A binder for this PAAT-family amino acid ABC transporter substrate-binding protein from Acetobacteraceae had to cope with a chemically mixed surface. Aromatic rings and a proline lay among acidic and basic side chains, many of them on loops. The problem was to cover the greasy parts without burying polar groups that had no partner.

The target sequence: MVANFEMNAARAQIQPPGHTPPAAATRPPAAAPPAQAQPPAQPPARNPAEPALSPPPPDRLALIRSRGELAVCIWPDYFAVSYRNPRNSELEGLDIDMARALANRLLVQLRFVETNFAEFMDRLEAGACDIAMMGVGILPARQQRVAFSKPYMTSSIYAVTTRESNRVTRWEDVDTVGTVVAVAAGTLAEPLMRRSLKQAEVMVVRAPRTRESEVQAGRADVFISDFAYTRRMLLMHEWARVIEAPDRFGETLYGYAVPRGDAPWLAEVNSFLTVAKADGTLARAGARHGLGSILVY

The starting design, an 85-residue helical minibinder: MSEPEKLKKEFDEVKKEIQEKYGDDLTEEQIFEYLRLVQEFSYLHAFYKNEDEETKKEDLKNMKKTLKELKKLLKEIKEQVKKKK

A model of the two together, with the target as the first chain:
Amino acid sequence: MVANFEMNAARAQIQPPGHTPPAAATRPPAAAPPAQAQPPAQPPARNPAEPALSPPPPDRLALIRSRGELAVCIWPDYFAVSYRNPRNSELEGLDIDMARALANRLLVQLRFVETNFAEFMDRLEAGACDIAMMGVGILPARQQRVAFSKPYMTSSIYAVTTRESNRVTRWEDVDTVGTVVAVAAGTLAEPLMRRSLKQAEVMVVRAPRTRESEVQAGRADVFISDFAYTRRMLLMHEWARVIEAPDRFGETLYGYAVPRGDAPWLAEVNSFLTVAKADGTLARAGARHGLGSILVY
Amino acid sequence: MSEPEKLKKEFDEVKKEIQEKYGDDLTEEQIFEYLRLVQEFSYLHAFYKNEDEETKKEDLKNMKKTLKELKKLLKEIKEQVKKKK
Repeated sequence: MVANFEMNAARAQIQPPGHTPPAAATRPPAAAPPAQAQPPAQPPARNPAEPALSPPPPDRLALIRSRGELAVCIWPDYFAVSYRNPRNSELEGLDIDMARALANRLLVQLRFVETNFAEFMDRLEAGACDIAMMGVGILPARQQRVAFSKPYMTSSIYAVTTRESNRVTRWEDVDTVGTVVAVAAGTLAEPLMRRSLKQAEVMVVRAPRTRESEVQAGRADVFISDFAYTRRMLLMHEWARVIEAPDRFGETLYGYAVPRGDAPWLAEVNSFLTVAKADGTLARAGARHGLGSILVY
Repeated sequence: MSEPEKLKKEFDEVKKEIQEKYGDDLTEEQIFEYLRLVQEFSYLHAFYKNEDEETKKEDLKNMKKTLKELKKLLKEIKEQVKKKK
């Protein structure tokens, strides 16, 4: 299972297509890529009697500019981040906006490559896309295969209880004698809560049972969740009350993933992020998709 | 065709019908439910072949459940549209 918070499904403040600002006019196609140059631009072949030397370092930025196109891996089923709107079949989301901004900065066309969390690193390694912009959590196992930009988004830990609860009304009440804290099996919340709670009891909840049903039934006093699941609970359940954990407790940071060993390309992506964080590009994308509170500057 | 691929084909047919025939008829709550189901199915299908047999059995069960929920959503949308004429 991908460790990007419990599926990252948030009911961000989705506006119906009719209330979305008009999409920018479709850019005219970039000038046709340069006619393929005659082979004389090839690097000189080495003397045939010598063994081939190590290949040159990757230079994806040069490839992107030569091709006139930025290839961005996305998971098109990732609500608020990179998803296909069922009303008009258009891709929308924070990282769709950011991908457009990056392509515009590079003065190239944008192409999306649809993938998923099981395959995106294979695609990056194969060169099928230049960058993954699909809300990718920065995890040690992933860092062994791909390089990450500076973080741009995060997820915090939330406690969800009932509006009628007298036992849990603020975060400090969670770890008290007699309190039962529900966590979903297989999520990062389980080891985090076992390590962090000193007085409260941890209840591990497994499918088909749900954390919300255990709290609603009174078998648990509170459950632990991430941003996306918590917003869903507020939208679906009038009884739900949300308590935010203290700063950076249980936090997962998100970055853009690129092939390893390409320092110039990684530096360009980080430069883009620095500018986008400073000039309001990231903030506007976050506000548009209901993700403003979890951006990292 | 393997069972997860057969389920994906069926899921995609329902998804396509909702999107192409009823996209303008969706309420905000129905859009949220549609997106939740699509995300869940897509995740399970993407990881299916790389899991052990116990997890594969559970993933298949959850894919079938998610497909049933999407079919239920489509039925609700169709009934809603008929009542509006």

All structures and outcomes here came from computation, with no affinity measured. A script chose the mutations, and each candidate was compared with the parent sequence, meaning the best design up to that point.

In the starting model, the binder's second helix made most of the contacts, running from the target's Pro86 and Arg87, past Trp75 and Asp77, to Phe117 and Ala118. From the first helix, binder Lys15 formed a salt bridge with target Asp77.

The first candidate, I31A+F47L, changed both ends of the second helix. Binder Ile31 had rested against target Arg87, and Phe47 against target Phe117 and Ala118. The pair was expected to reduce affinity. The binder moved, leaving Ala31 grazing target Ala207, while Leu47 met target Leu235 and Arg87 and made a backbone hydrogen bond to the latter. Shrinking two hydrophobic side chains may have loosened the original arrangement, though neither could be blamed alone.

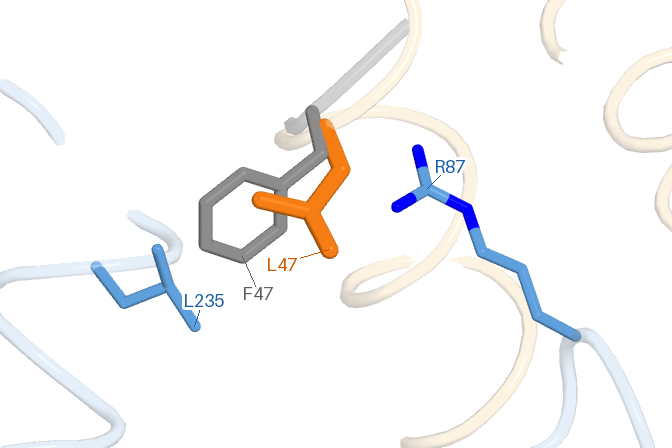
F47L near target Arg87 and Leu235, with the parent overlaid on the new pose; in the close-ups, old side chains are gray, new ones orange and target residues blue. Here and below, any dashes link polar atoms that lie close in one sampled model; only those that persist from model to model count as bonds in the text.

Next came Q19A+F32Y. Gln19, in the binder's first helix, had leaned on target Pro86, and Phe32, in the second, had only brushed target Arg232. Predicted affinity was essentially unchanged. In a different pose, Ala19 lay against target Pro208 and Arg209, and Tyr32 skimmed Asp77. Binder Glu20 gained a salt bridge to target Arg219, and Gln39 a hydrogen bond to Arg232. One set of contacts seemed to have been traded for a comparable one, and the parent stayed.

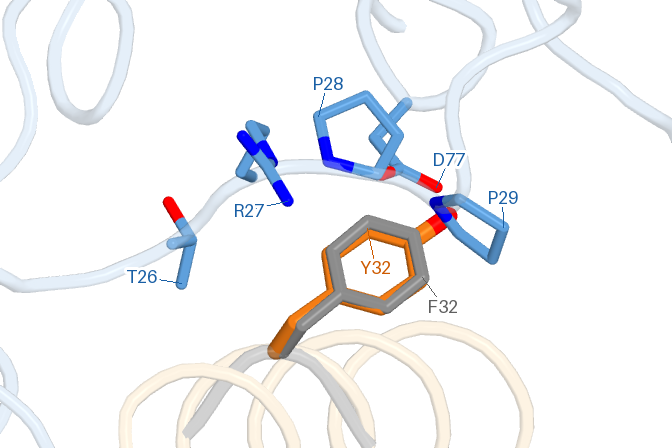
F32Y with target Asp77 and Thr26 through Pro29, the parent overlaid on the new pose.

L35N put an amide in the binder's second helix where leucine had nestled against target Phe79 and Tyr83. It was expected to reduce affinity sharply, and the complex could not be modelled reliably. Asparagine is shorter and polar, so it probably covered those rings poorly and paid a price for shedding water.

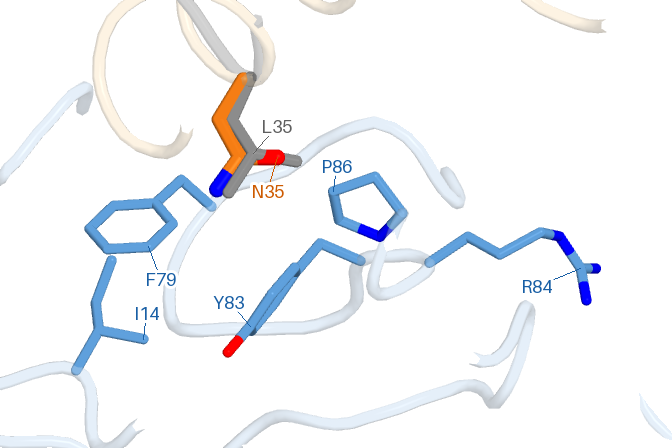
L35N overlaid on the parent's pose, near target Phe79, Tyr83 and Pro86.

S42Y+E51Y introduced two tyrosines. Binder Ser42 had sat against target Trp75 and Asp77, hydrogen bonding to both, whereas Glu51, in the loop after the second helix, had no consistent partner. A large reduction in affinity was predicted, with no dependable placement of the binder. Tyrosine keeps a hydroxyl but holds it much farther from the backbone, so crowding and lost hydrogen bonds at position 42 were plausible causes. A contribution from position 51 could not be excluded.

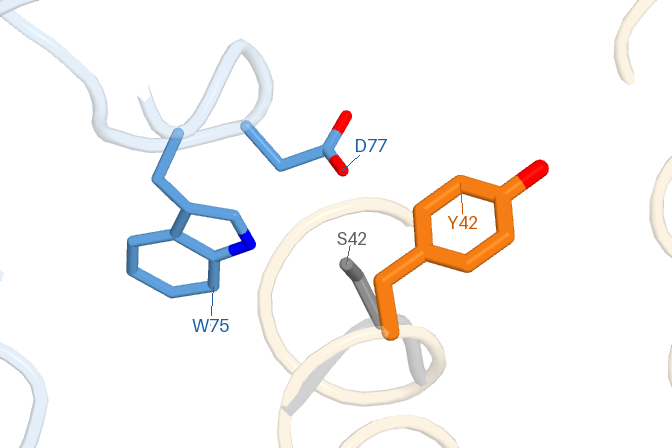
S42Y overlaid on the parent's pose, beside target Trp75 and Asp77.

V38H replaced a binder valine that touched target Asp77 from the middle of the second helix. This candidate was expected to reduce affinity greatly, and its binding geometry was uncertain. Histidine can pair with a carboxylate, but its ring may have been too bulky beside an aspartate already engaged by binder Lys15 and Ser42.

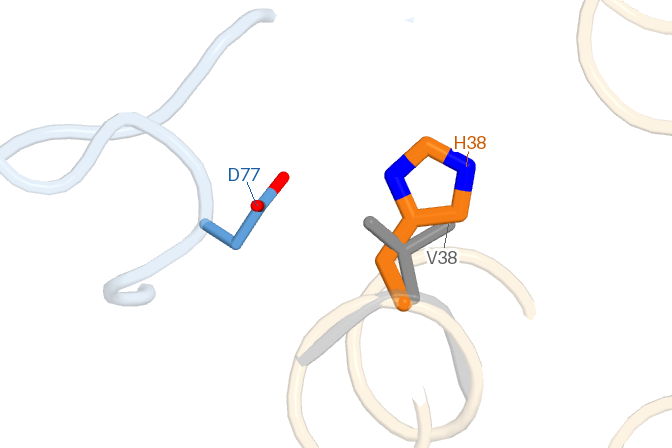
V38H overlaid on the parent's pose, next to target Asp77.

Q39R altered the neighboring binder residue, a glutamine that contacted target Trp75 and hydrogen bonded to the backbone of Phe79. The prediction was for reduced affinity. With the binder repositioned, Arg39 formed a salt bridge to target Asp77 but also came close to the positive charge of Arg232. That repulsion and the loss of the glutamine's contacts probably outweighed the new ion pair.

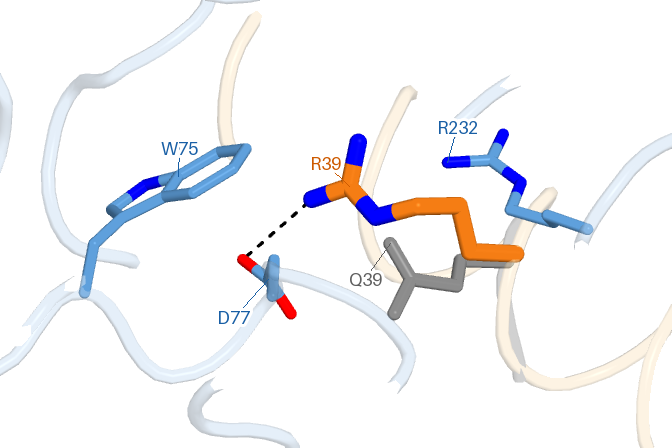
Q39R among target Trp75, Asp77 and Arg232, with the parent overlaid on the new pose.

Farther along the helix, A46L enlarged a binder alanine that lay against target Asn116. Affinity was expected to fall steeply, and no trustworthy complex emerged. The methyl group likely occupied a spot where the two proteins approached too closely to admit leucine.

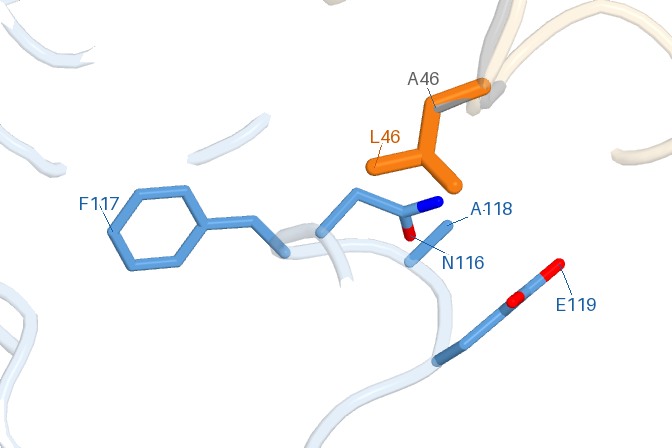
A46L overlaid on the parent's pose, near target Asn116 through Glu119.

F47L+E51R again removed the binder ring that met target Phe117 and Ala118, this time while reversing the charge of the loosely engaged Glu51. The combination was expected to reduce affinity severely, and the binder's position was unresolved. Both candidates containing Leu47 had fared poorly, consistent with a need for the aromatic ring, but each carried a second mutation that could have been responsible.

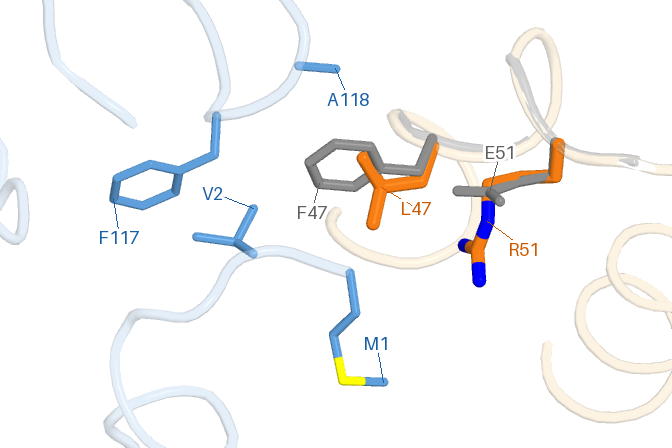
F47L+E51R overlaid on the parent's pose, with target Met1, Val2, Phe117 and Ala118.

R36F changed a second-helix arginine that had made only glancing contact with target Arg232. It was expected to enhance affinity. The binder adjusted its position, Phe36 settled against target Ala228 and Arg232, and binder Gln39 gained contact with target Tyr78. The swap probably helped by removing a positive charge near another and offering a flat face that could lie along the target arginine. This candidate became the parent sequence.

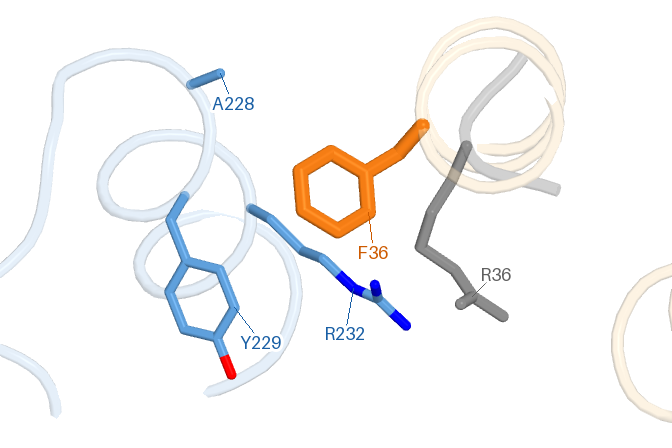
R36F beside target Ala228, Tyr229 and Arg232.

F36W then enlarged the ring that contacted target Ala228 and Arg232. Relative to the new parent, a large reduction in affinity was expected, and the model gave no reliable arrangement. Aromatic character alone was evidently insufficient, perhaps because the wider indole did not fit.

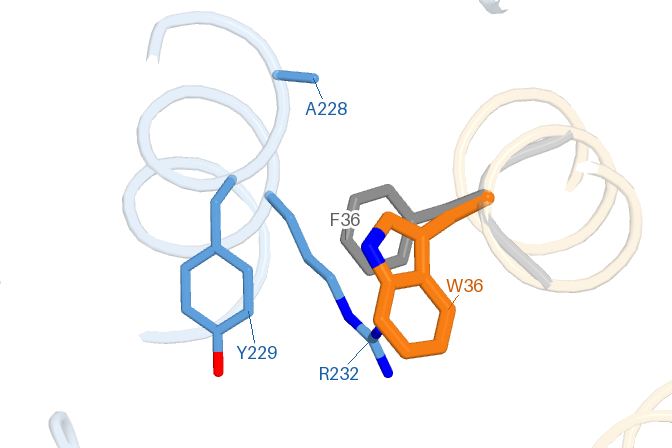
F36W overlaid on the parent's pose, near target Ala228, Tyr229 and Arg232.

E51K reversed the charge on the binder's loop glutamate, which in the Phe36 parent formed a salt bridge with target Arg11. This single mutation was expected to reduce affinity substantially and left the pose in doubt. Lysine would have turned an attraction into a repulsion. The result also gave reason for caution about the earlier pairs that changed Glu51, although that salt bridge had not been established in their parent.

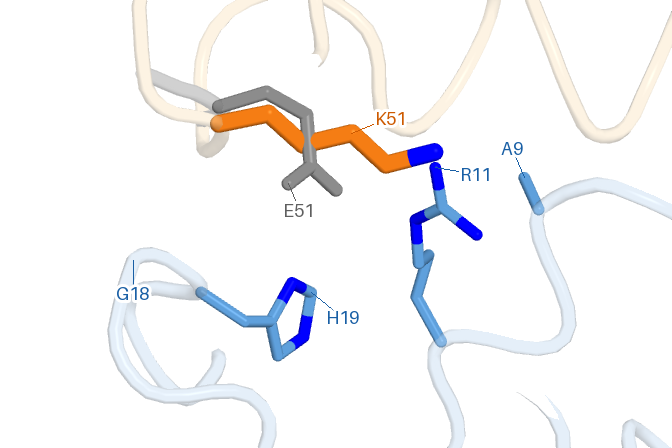
E51K overlaid on the parent's pose, with target Ala9, Arg11, Gly18 and His19.

F36V placed a small, branched side chain where the binder's phenylalanine met target Ala228 and Arg232. Predicted affinity dropped far below the parent's. The binder shifted, and Val36 touched target Met1 instead. Valine probably lacked the reach to cover the original patch, and it is also a relatively poor helix former. Taken with the tryptophan result, this suggested a narrow preference for size and shape.

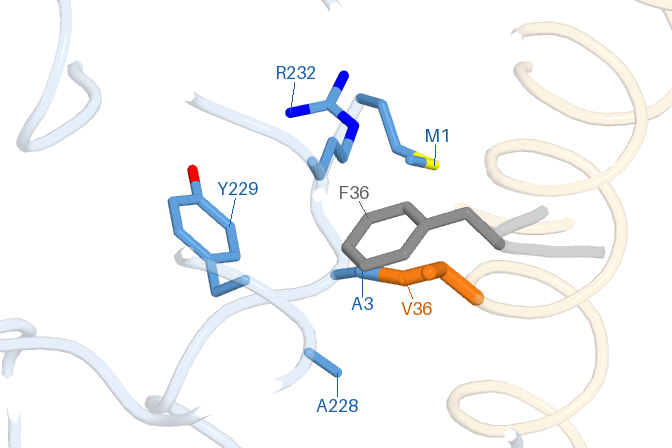
F36V with target Met1, Ala3, Ala228, Tyr229 and Arg232.

I31F+N50Y put aromatic residues at opposite ends of the binder's second helix. In the parent, Ile31 contacted target Pro86 and Arg87, while Asn50 just reached target Ala118. Together, these mutations were expected to enhance affinity greatly. Phe31 spread across target Asn85, Pro86 and Arg87, and Tyr50 lay against Ala118 and hydrogen bonded to Glu119.

Elsewhere, binder Phe36 gained contact with target Leu235 and Met236, and Glu33 with Met236, while Gln39 lost touch with Tyr78 and Tyr43 with Met7. Broader coverage at both ends may have seated the whole helix better, but the credit could not be divided between the mutations. Both were carried forward with Phe36.

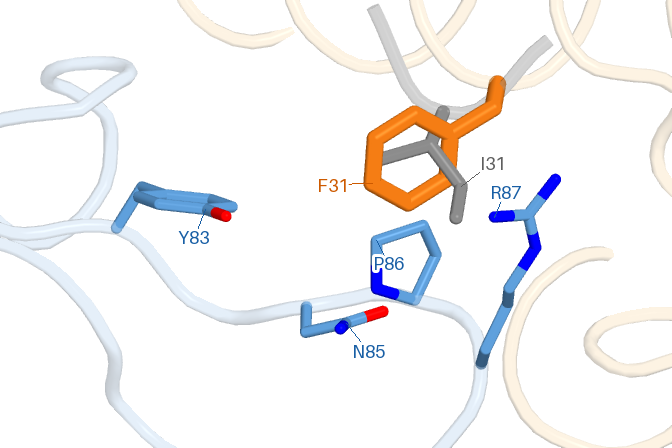
I31F near target Tyr83, Asn85, Pro86 and Arg87.

D24L+E28D changed binder Asp24, at the end of the first helix, and Glu28, near the start of the second. Each had only fringe contact with target Arg87. The pair was expected to reduce affinity drastically, with no credible pose to inspect. Such light contacts did not explain so large an effect, though removing one acid and shortening another might have weakened attraction to the arginine or disturbed the turn between helices.

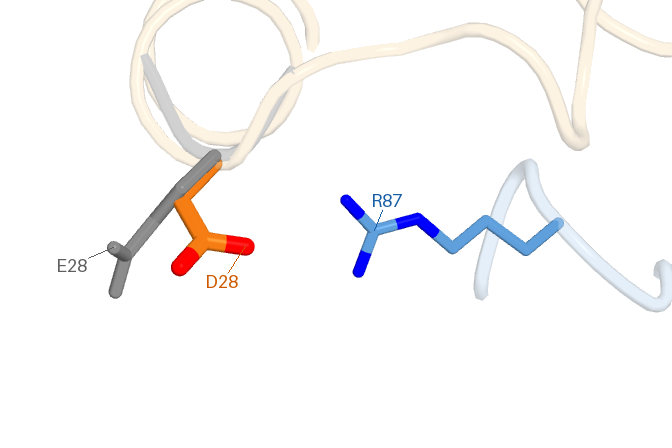
E28D overlaid on the parent's pose, near target Arg87.

The best design overall was therefore I31F+R36F+N50Y, with a confidently modelled interface and a predicted affinity far above that of the starting design.

Its sequence: MSEPEKLKKEFDEVKKEIQEKYGDDLTEEQFFEYLFLVQEFSYLHAFYKYEDEETKKEDLKNMKKTLKELKKLLKEIKEQVKKKK

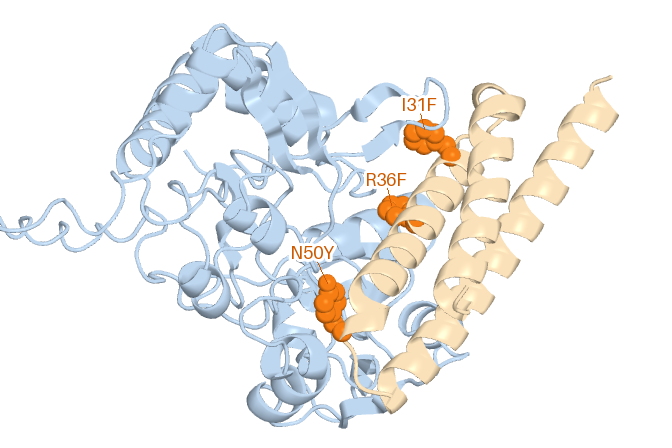
The whole final complex, with the target pale blue, the binder pale orange and side chains that differ from the start as orange spheres.

For this target, the predictions favored a helix with well-fitted hydrophobic side chains around a compact center. Binder position 35 suited leucine against target Phe79 and Tyr83. Position 36 suited phenylalanine, which finally lay among target Phe79, Arg232, Leu235 and Met236, over arginine, tryptophan or valine. At the ends, Phe31 on the target's Asn85 to Arg87 stretch and Tyr50 at Ala118 and Glu119 were favored as a pair. Phe47 against target Phe117 seemed worth retaining, though it was never changed alone.

In the center, the models preferred small binder residues: Val38 beside target Asp77, Ala46 against Asn116 and, on less direct evidence, Ser42 hydrogen bonding to Trp75 and Asp77. Neutral Gln39 was preferred to arginine, and acidic Glu51 to lysine opposite target Arg11. The changes to avoid, by these predictions, were extra bulk at the close-fitting positions, a polar residue at position 35, positive charges facing target Arg11 or Arg232, and the joint alteration of the binder acids near Arg87.